The target is the outer membrane lipoprotein carrier protein LolA, from Pseudomonadota.

Target sequence: MPATATLIASLRRAPPADTVYAEVRFLHMLRRPMLLRGQLHYGGAGQLGKRVEVPYRETTTISGSEVSVQREGKVERKFSLERAPELGALLGGFSALLGGDAAALNRDFVVVAMQHNADWRLTLTPRSPVLAKQLKSMTVDGRANEPRCFTLDETDGDASTMLLGELAQSALGEPPTRAAVTKLCSGDTR

Starting minibinder: MDDIIIDKASLLKAEKYENYYRMYYLVEYNGKKYYIAVDFPDDVYPTDKEILEKIRKKLKEKLK

Computed backbone of the complex, before any changes:
């Protein structure tokens, strides 16, 4: 097997799998990045969940093509991924990664892998012109068989990074910066 | 473009209408608070960027 496909296969998670996260959203319209904390849920192919616990409580559940979003005390919103194919492709990529499915990833993304010792980075560039108008790349940083960060870079310069597991508990600075988060994710914390 | 940079935007409530949601935000900008409502179709889940863009436009109108 090619080295990239072997790496992706090694990332396979047996459902159910849960992990804690910290998410930093760098939005050009905001002076301070958004910082969210909570838990992620992988329930197998087409089954994903995201719970925000701080600074508010919100649950997003993906089941097949249906997305449900419920913020505590607010009206539940539901929609179909068929009406948001860009989001569908992104979530499909996330699901394929956690399923260890390199073929599925390559259908929707150009995948480039870099490895140095146990540290690795996957850079996913969208193949769809529609998604590429909004998303420049999706980057996954990890060590051994563990993804540690998931970064979305948008074409307008906005970015978000989701730090997973042990990295979710890292000190992020006040305010967090893109450079500091990138350094944590690339393994330059030492 | 000489665009506004918002300090913080907090969702206060969302109200469902026949074919759209109206989302109400408390927006902090340069030490002041603004109450801003933005609308989205009921079959769309707007991104943070889409929400902030609508908020920014309405905030610009209030600052004129």
């Amino acid at each position: 097997m090619p080295a990239t496909a072997t790496l992706i296969a090694s990332l396979r998670r047996a459902p159910p799998a849960d992990t804690v996260y910290a998410e930093v959203r760098f939005l050009h319209m905001l002076r301070r990045p958004m910082l969210l904390r909570g838990q992620l849920h992988y329930g197998g192919a087409g089954q994903l969940g995201k719970r925000v616990e701080v600074p508010y409580r919100e649950t997003t559940t993906i089941s097949g093509s249906e997305v449900s979003v419920q913020r505590e005390g607010k009206v539940e919103r539901k929609f179909s991924l068929e009406r948001a194919p860009e989001l569908g492709a992104l979530l499909g990529g996330f699901s394929a990664l956690l399923g260890g499915d390199a073929a599925a990833l390559n259908r929707d993304f150009v995948v480039v892998a870099m490895q140095h010792n146990a540290d690795w980075r996957l850079t996913l560039t969208p193949r769809s012109p529609v998604l590429a108008k909004q998303l420049k790349s999706m980057t996954v940083d990890g060590r051994a068989n563990e993804p540690r960060c998931f970064t979305l870079d948008e074409t307008d310069g906005d970015a978000s990074t989701m730090l997973l597991g042990e990295l979710a508990q890292s000190a992020l600075g006040e305010p967090p910066t893109r450079a500091a988060v990138t350094k944590l994710c690339s393994g330059d914390t030492r | 473009m000489d665009d506004i940079i918002i300090d913080k935007a907090s969702l206060l409530k969302a109200e469902k209408y026949e074919n759209y949601y109206r989302m109400y935000y408390l927006v902090e900008y340069n030490g002041k608070k603004y109450y801003i409502a933005v609308d989205f179709p009921d079959d769309v889940y707007p991104t943070d960027k889409e929400i902030l863009e609508k908020i920014r436009k309405k905030l610009k109108e209030k600052l004129k």

Every structure and every effect on binding described here is a computational prediction, not a measurement.

The first variant, I5M, leaves predicted binding about the same. In a binder loop, I5 rests against the target's L30 and R31, while methionine keeps only the R31 contact. The binder's Y45 also loses touch with target R77. These losses seem to cost little, and the starting design remains the parent, the best design so far.

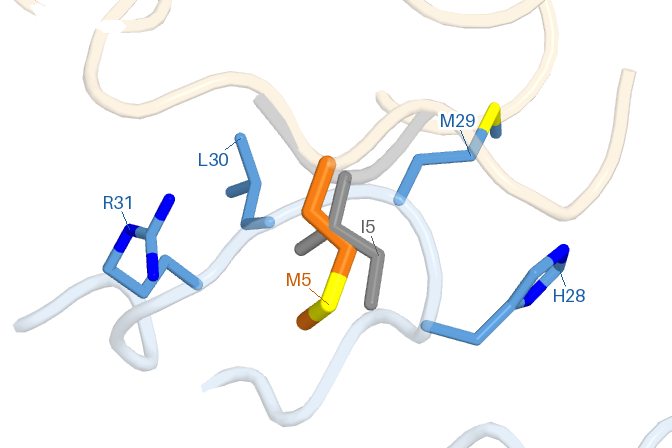
I5M is shown with the old side chain in gray, the new one in orange, and target residues H28, M29, L30 and R31 in blue. These views use one predicted model apiece and draw its polar contacts as dashes; the text counts only contacts that most of the models share.

With E53R, computed binding goes up. Glutamate and arginine at this binder helix position both lie against the target's M29, so the contacts don't explain the gain. This variant becomes the parent.

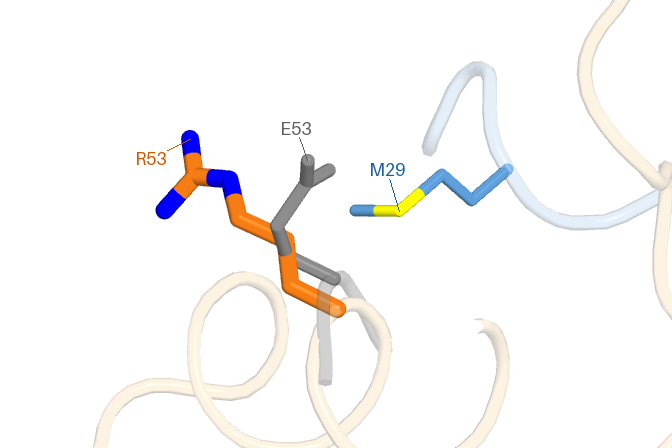
E53R is shown beside the target's M29.

D48Y/K49I is strongly disfavored by the calculation. In the parent's helix, D48 forms a salt bridge with target R25 and touches M34, while K49 pairs with the target's acidic cluster of E154, D156 and D158. The variant cannot be placed reliably on LolA and is dropped. Losing complementary charges is a likely cause, though neither change is tested alone.

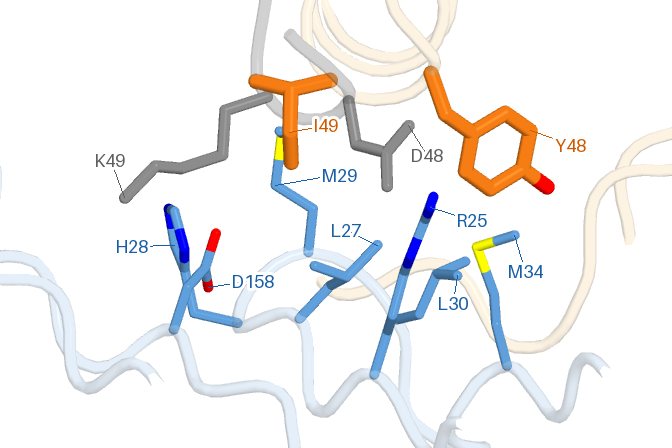
D48Y/K49I appears with nearby target residues, including R25, M29, M34 and D158.

Predicted binding is essentially unchanged by D42G. The binder's loop residue D42 only grazes target K78, and glycine makes no lasting contact, which suggests this side chain contributes little. The parent keeps D42.

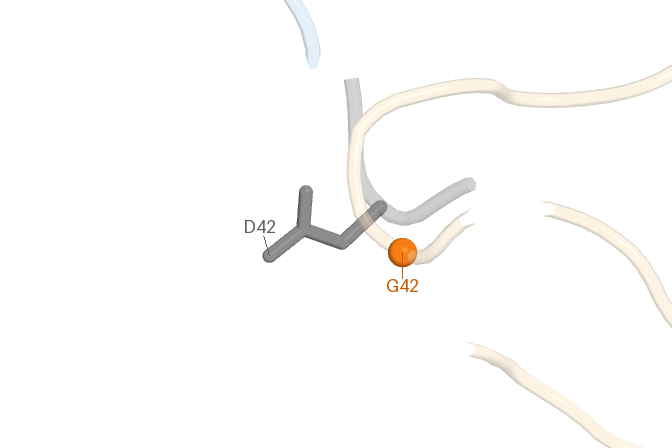
D42G is shown with no target residue close enough to draw.

I5S/L52V sharply reduces predicted binding. The parent's I5 sits against target L30 and R31, and its helix residue L52 covers the target's hydrophobic L27, M29 and L30. The variant has no dependable modelled position and is set aside. A polar serine and a shorter valine may cover this greasy loop too poorly, but their effects can't be separated.

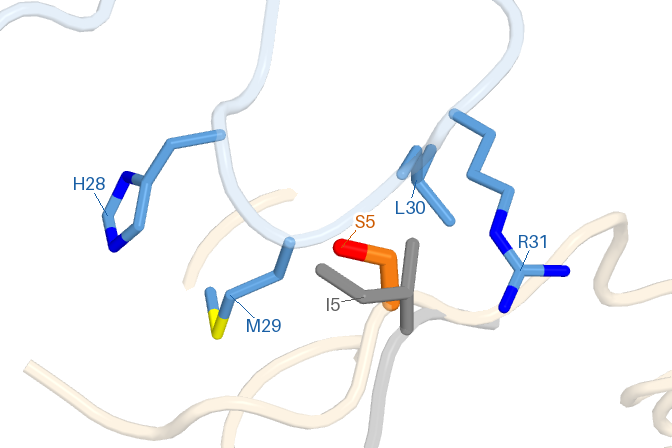
The I5S change is drawn with target residues H28, M29, L30 and R31.

Computed binding goes down with K49N/R56Y. At binder position 49, asparagine offers a hydrogen bond to target D156 in place of lysine's salt bridges to the acidic cluster. Further along the helix, tyrosine meets target M29 as arginine did. The lost salt bridges are the more visible suspect, although either change could contribute, and neither is kept.

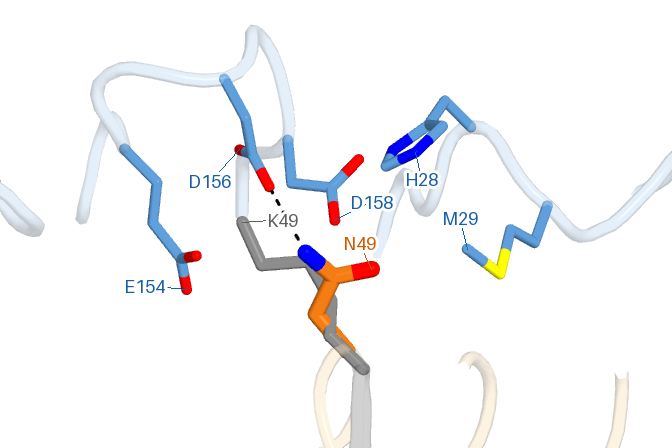
K49N is shown with the target's H28, M29, E154, D156 and D158.

I4P is favored by the calculation and joins E53R in the parent. Both isoleucine and proline at this binder loop position merely brush target M29, though elsewhere the binder's D43 gains a contact with target R83. Proline restricts the backbone and might steady the loop, but its own contacts offer no explanation.

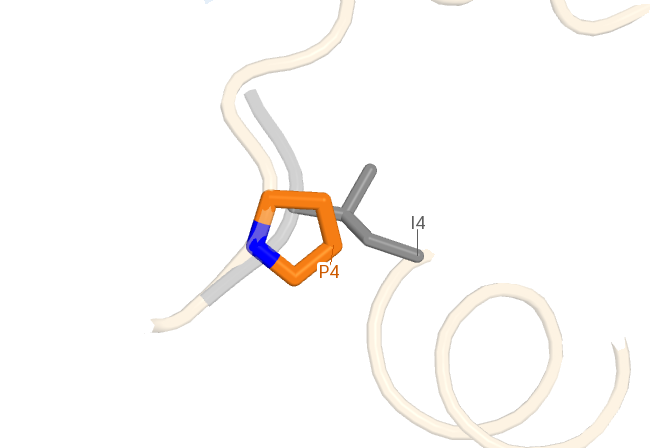
I4P is shown in close-up, with no target residue near enough to include.

For L11V, predicted binding is reduced. L11, on the binder's first strand, leans against target R71, which the shorter valine hardly reaches. An arginine's hydrocarbon stem can serve as a packing surface, and leucine's extra length probably helps it get there. The parent retains L11.

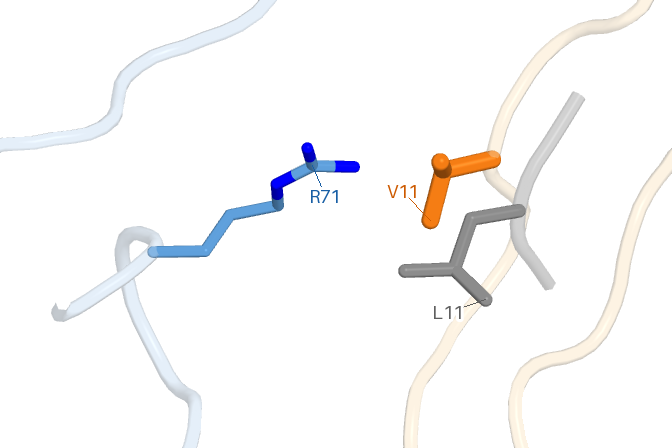
L11V appears next to target R71.

I6W sends computed binding far down. The backbone of the binder's I6 hydrogen-bonds to the backbone of target M29 and R31, while the residue nestles against L30. Tryptophan preserves all this and adds packing against M29, but binder D43 loses its contact with target R83. The large ring may fit awkwardly, though the contacts don't account for so big a drop. I6 stays.

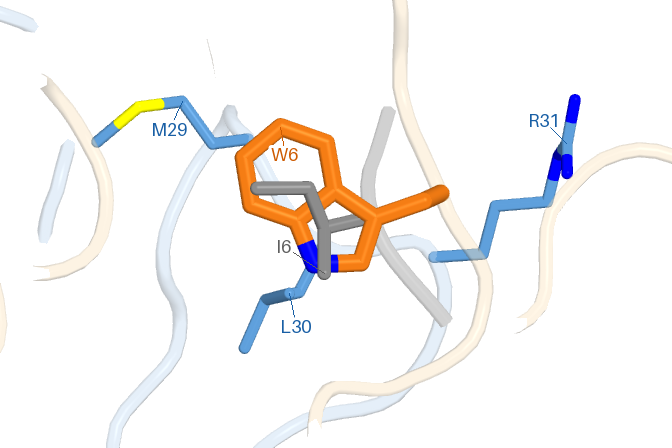
I6W is drawn alongside the target's M29, L30 and R31.

I5L/A14I improves predicted binding, and both changes are carried forward. Binder position 5 trades contact with target L30 for M29 while keeping its packing and backbone hydrogen bond with R31. On the binder's first strand, A14 scarcely reaches target K74, whereas isoleucine lies against K74, V75 and R77. That broader contact is a plausible source of the gain, although A14I is not tested alone.

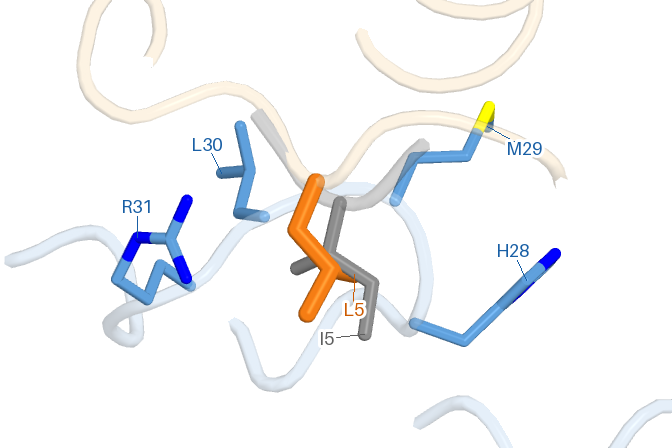
The I5L change is shown with target residues H28 through R31.

With Y21E, predicted binding falls steeply. Y21, on the binder's second strand, rests on target V75 and R77. Glutamate makes a salt bridge with R77 instead, and the binder shifts. Its L5 gains contact with target L30 but loses the hydrogen bond to R31, its L11 leaves target R71, and its I14 leaves target V75. A charge pair apparently cannot replace the ring's support, so Y21 remains.

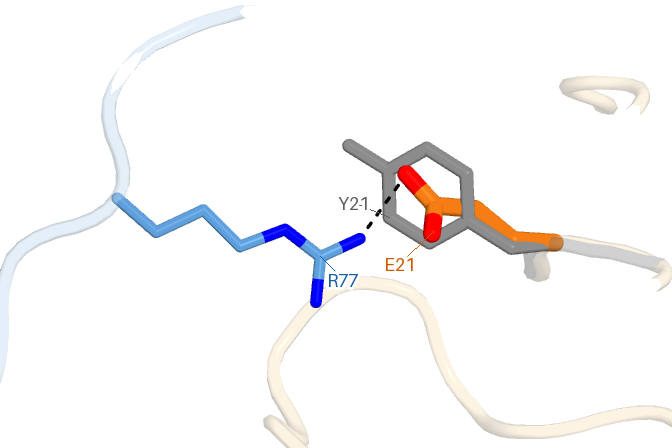
Y21E is shown with target R77, the old binder laid onto the new pose.

I6V/Y45F is heavily disfavored by the calculation. Valine keeps the contacts of binder position 6. In another binder loop, Y45 touches the target's V67, V69, F79 and L87, while phenylalanine retains only V69 and F79. The binder shifts here too: its I14 loses target V75 and R77, and its L5 gains target L30 but gives up the hydrogen bond to R31. Either trimmed side chain could be unsettling the fit, and neither change is kept.

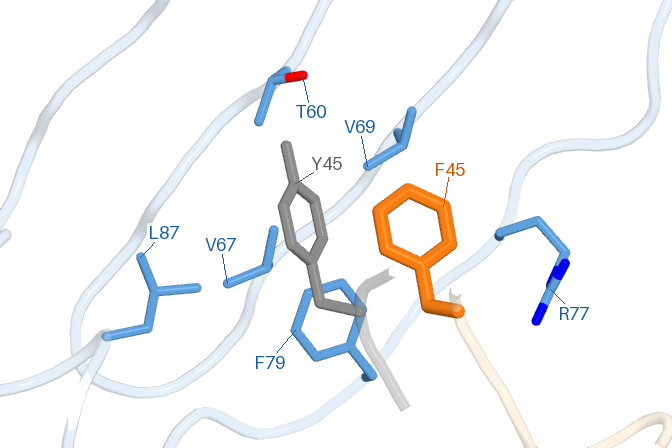
Y45F appears among target residues including V67, V69, F79 and L87.

D43E lowers computed binding. The parent's loop residue D43 forms a salt bridge with R83 on a target helix. Glutamate still touches R83 but loses the bridge, and binder L5 loses its hydrogen bond to target R31. Since the charge is the same, the shorter aspartate probably positions it better, and the parent keeps it.

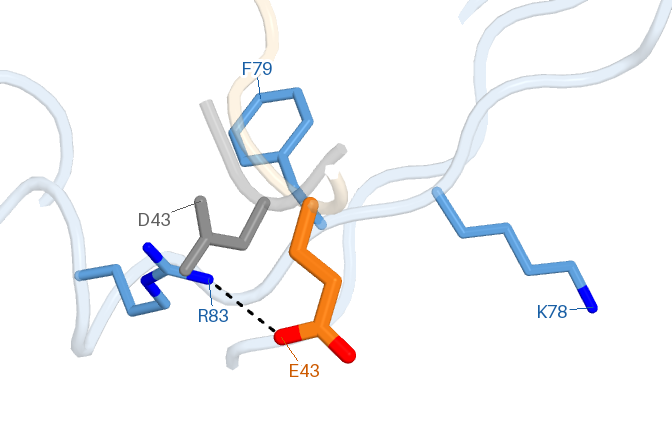
D43E is drawn with the target's K78, F79 and R83.

Predicted binding is reduced for L11E/L12Y. Glutamate at binder position 11 stays against target R71 and adds salt bridges to R71 and K74, while binder position 12 only skims target K74 either way. The new charge pairs may not repay the cost of shedding water, or the tyrosine may be responsible. The contacts don't settle it, and the parent stands.

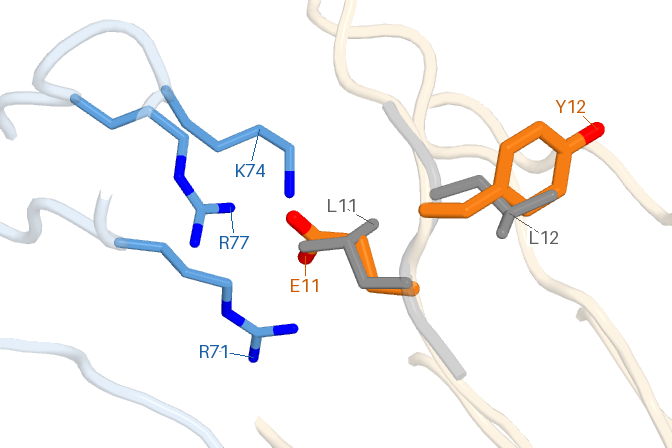
L11E/L12Y is shown with target R71, K74 and R77.

L5I/K13D raises computed binding and becomes the parent. Restoring isoleucine at binder position 5 exchanges target M29 for L30, with the R31 contacts intact. On the first strand, binder position 13 has only glancing contact with target K74 before and after. Aspartate may suit that positively charged neighborhood better than lysine, but the credit can't be assigned to either change.

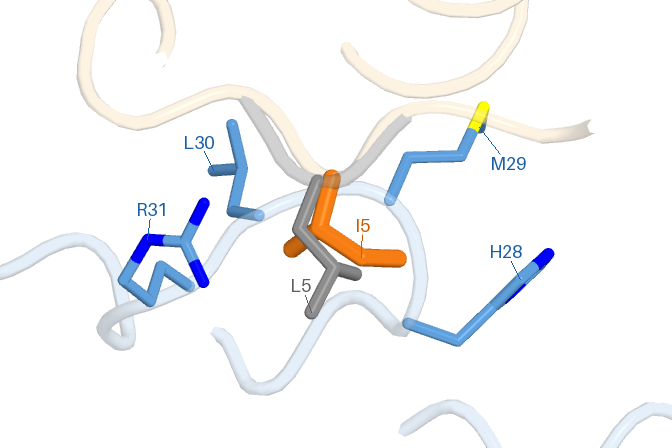
The L5I change appears beside target H28, M29, L30 and R31.

I6L/K49R is disfavored by the calculation and is not kept. Leucine preserves the contacts of binder position 6. Arginine at binder position 49 bridges to target D156 alone, giving up E154, D158 and M29. Other contacts rearrange: binder L12 gains a backbone hydrogen bond to target K74, for example, while binder N30 loses its hydrogen bond to target R31. Lysine may fit the acidic cluster better, though the leucine could also matter.

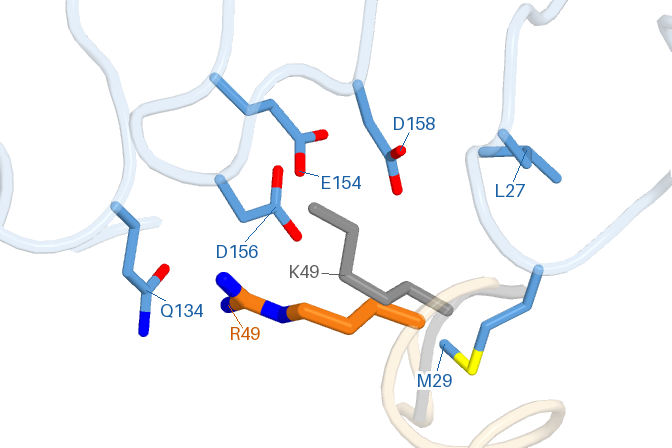
K49R is drawn with target residues including M29, E154, D156 and D158.

The best design overall is the one produced by L5I/K13D. It differs from the start by I4P/K13D/A14I/E53R, with greatly improved predicted binding and a confidently modelled interface.

Final sequence: MDDPIIDKASLLDIEKYENYYRMYYLVEYNGKKYYIAVDFPDDVYPTDKEILRKIRKKLKEKLK

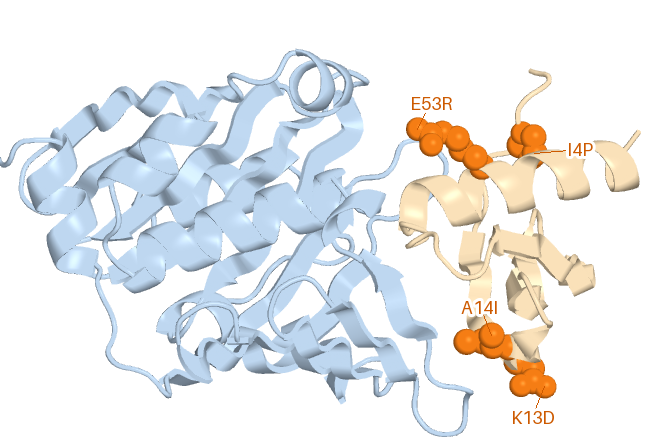
The whole final complex is shown with the target in pale blue, the binder in pale orange, and side chains that differ from the start as orange spheres.

The predictions favor a binder that holds LolA's M29–R31 loop through backbone hydrogen bonds and hydrophobic side chains, here I5, I6 and L52. The binder's D7 and N30 add polar contacts to target R31. Proline is preferred to isoleucine at binder position 4, and arginine to glutamate at 53. Every variant that replaces I6 fares worse, though only tryptophan is tested alone.

Along the target's V69–F79 stretch, the calculation favors side chains with enough reach to pack: the binder's L11, I14, Y21 and Y45, accompanied in the best design by an acidic D13. Elsewhere it favors specific charge pairs, with binder D43 facing target R83, binder D48 facing target R25, and binder K49 meeting the target's E154, D156 and D158.

The predictions argue against stripping those charges, putting a bulky ring at binder position 6, shortening L11, or trading Y21's ring for a salt bridge. Even a conservative change such as D43E can lower computed binding, so side-chain length and shape appear to matter alongside charge.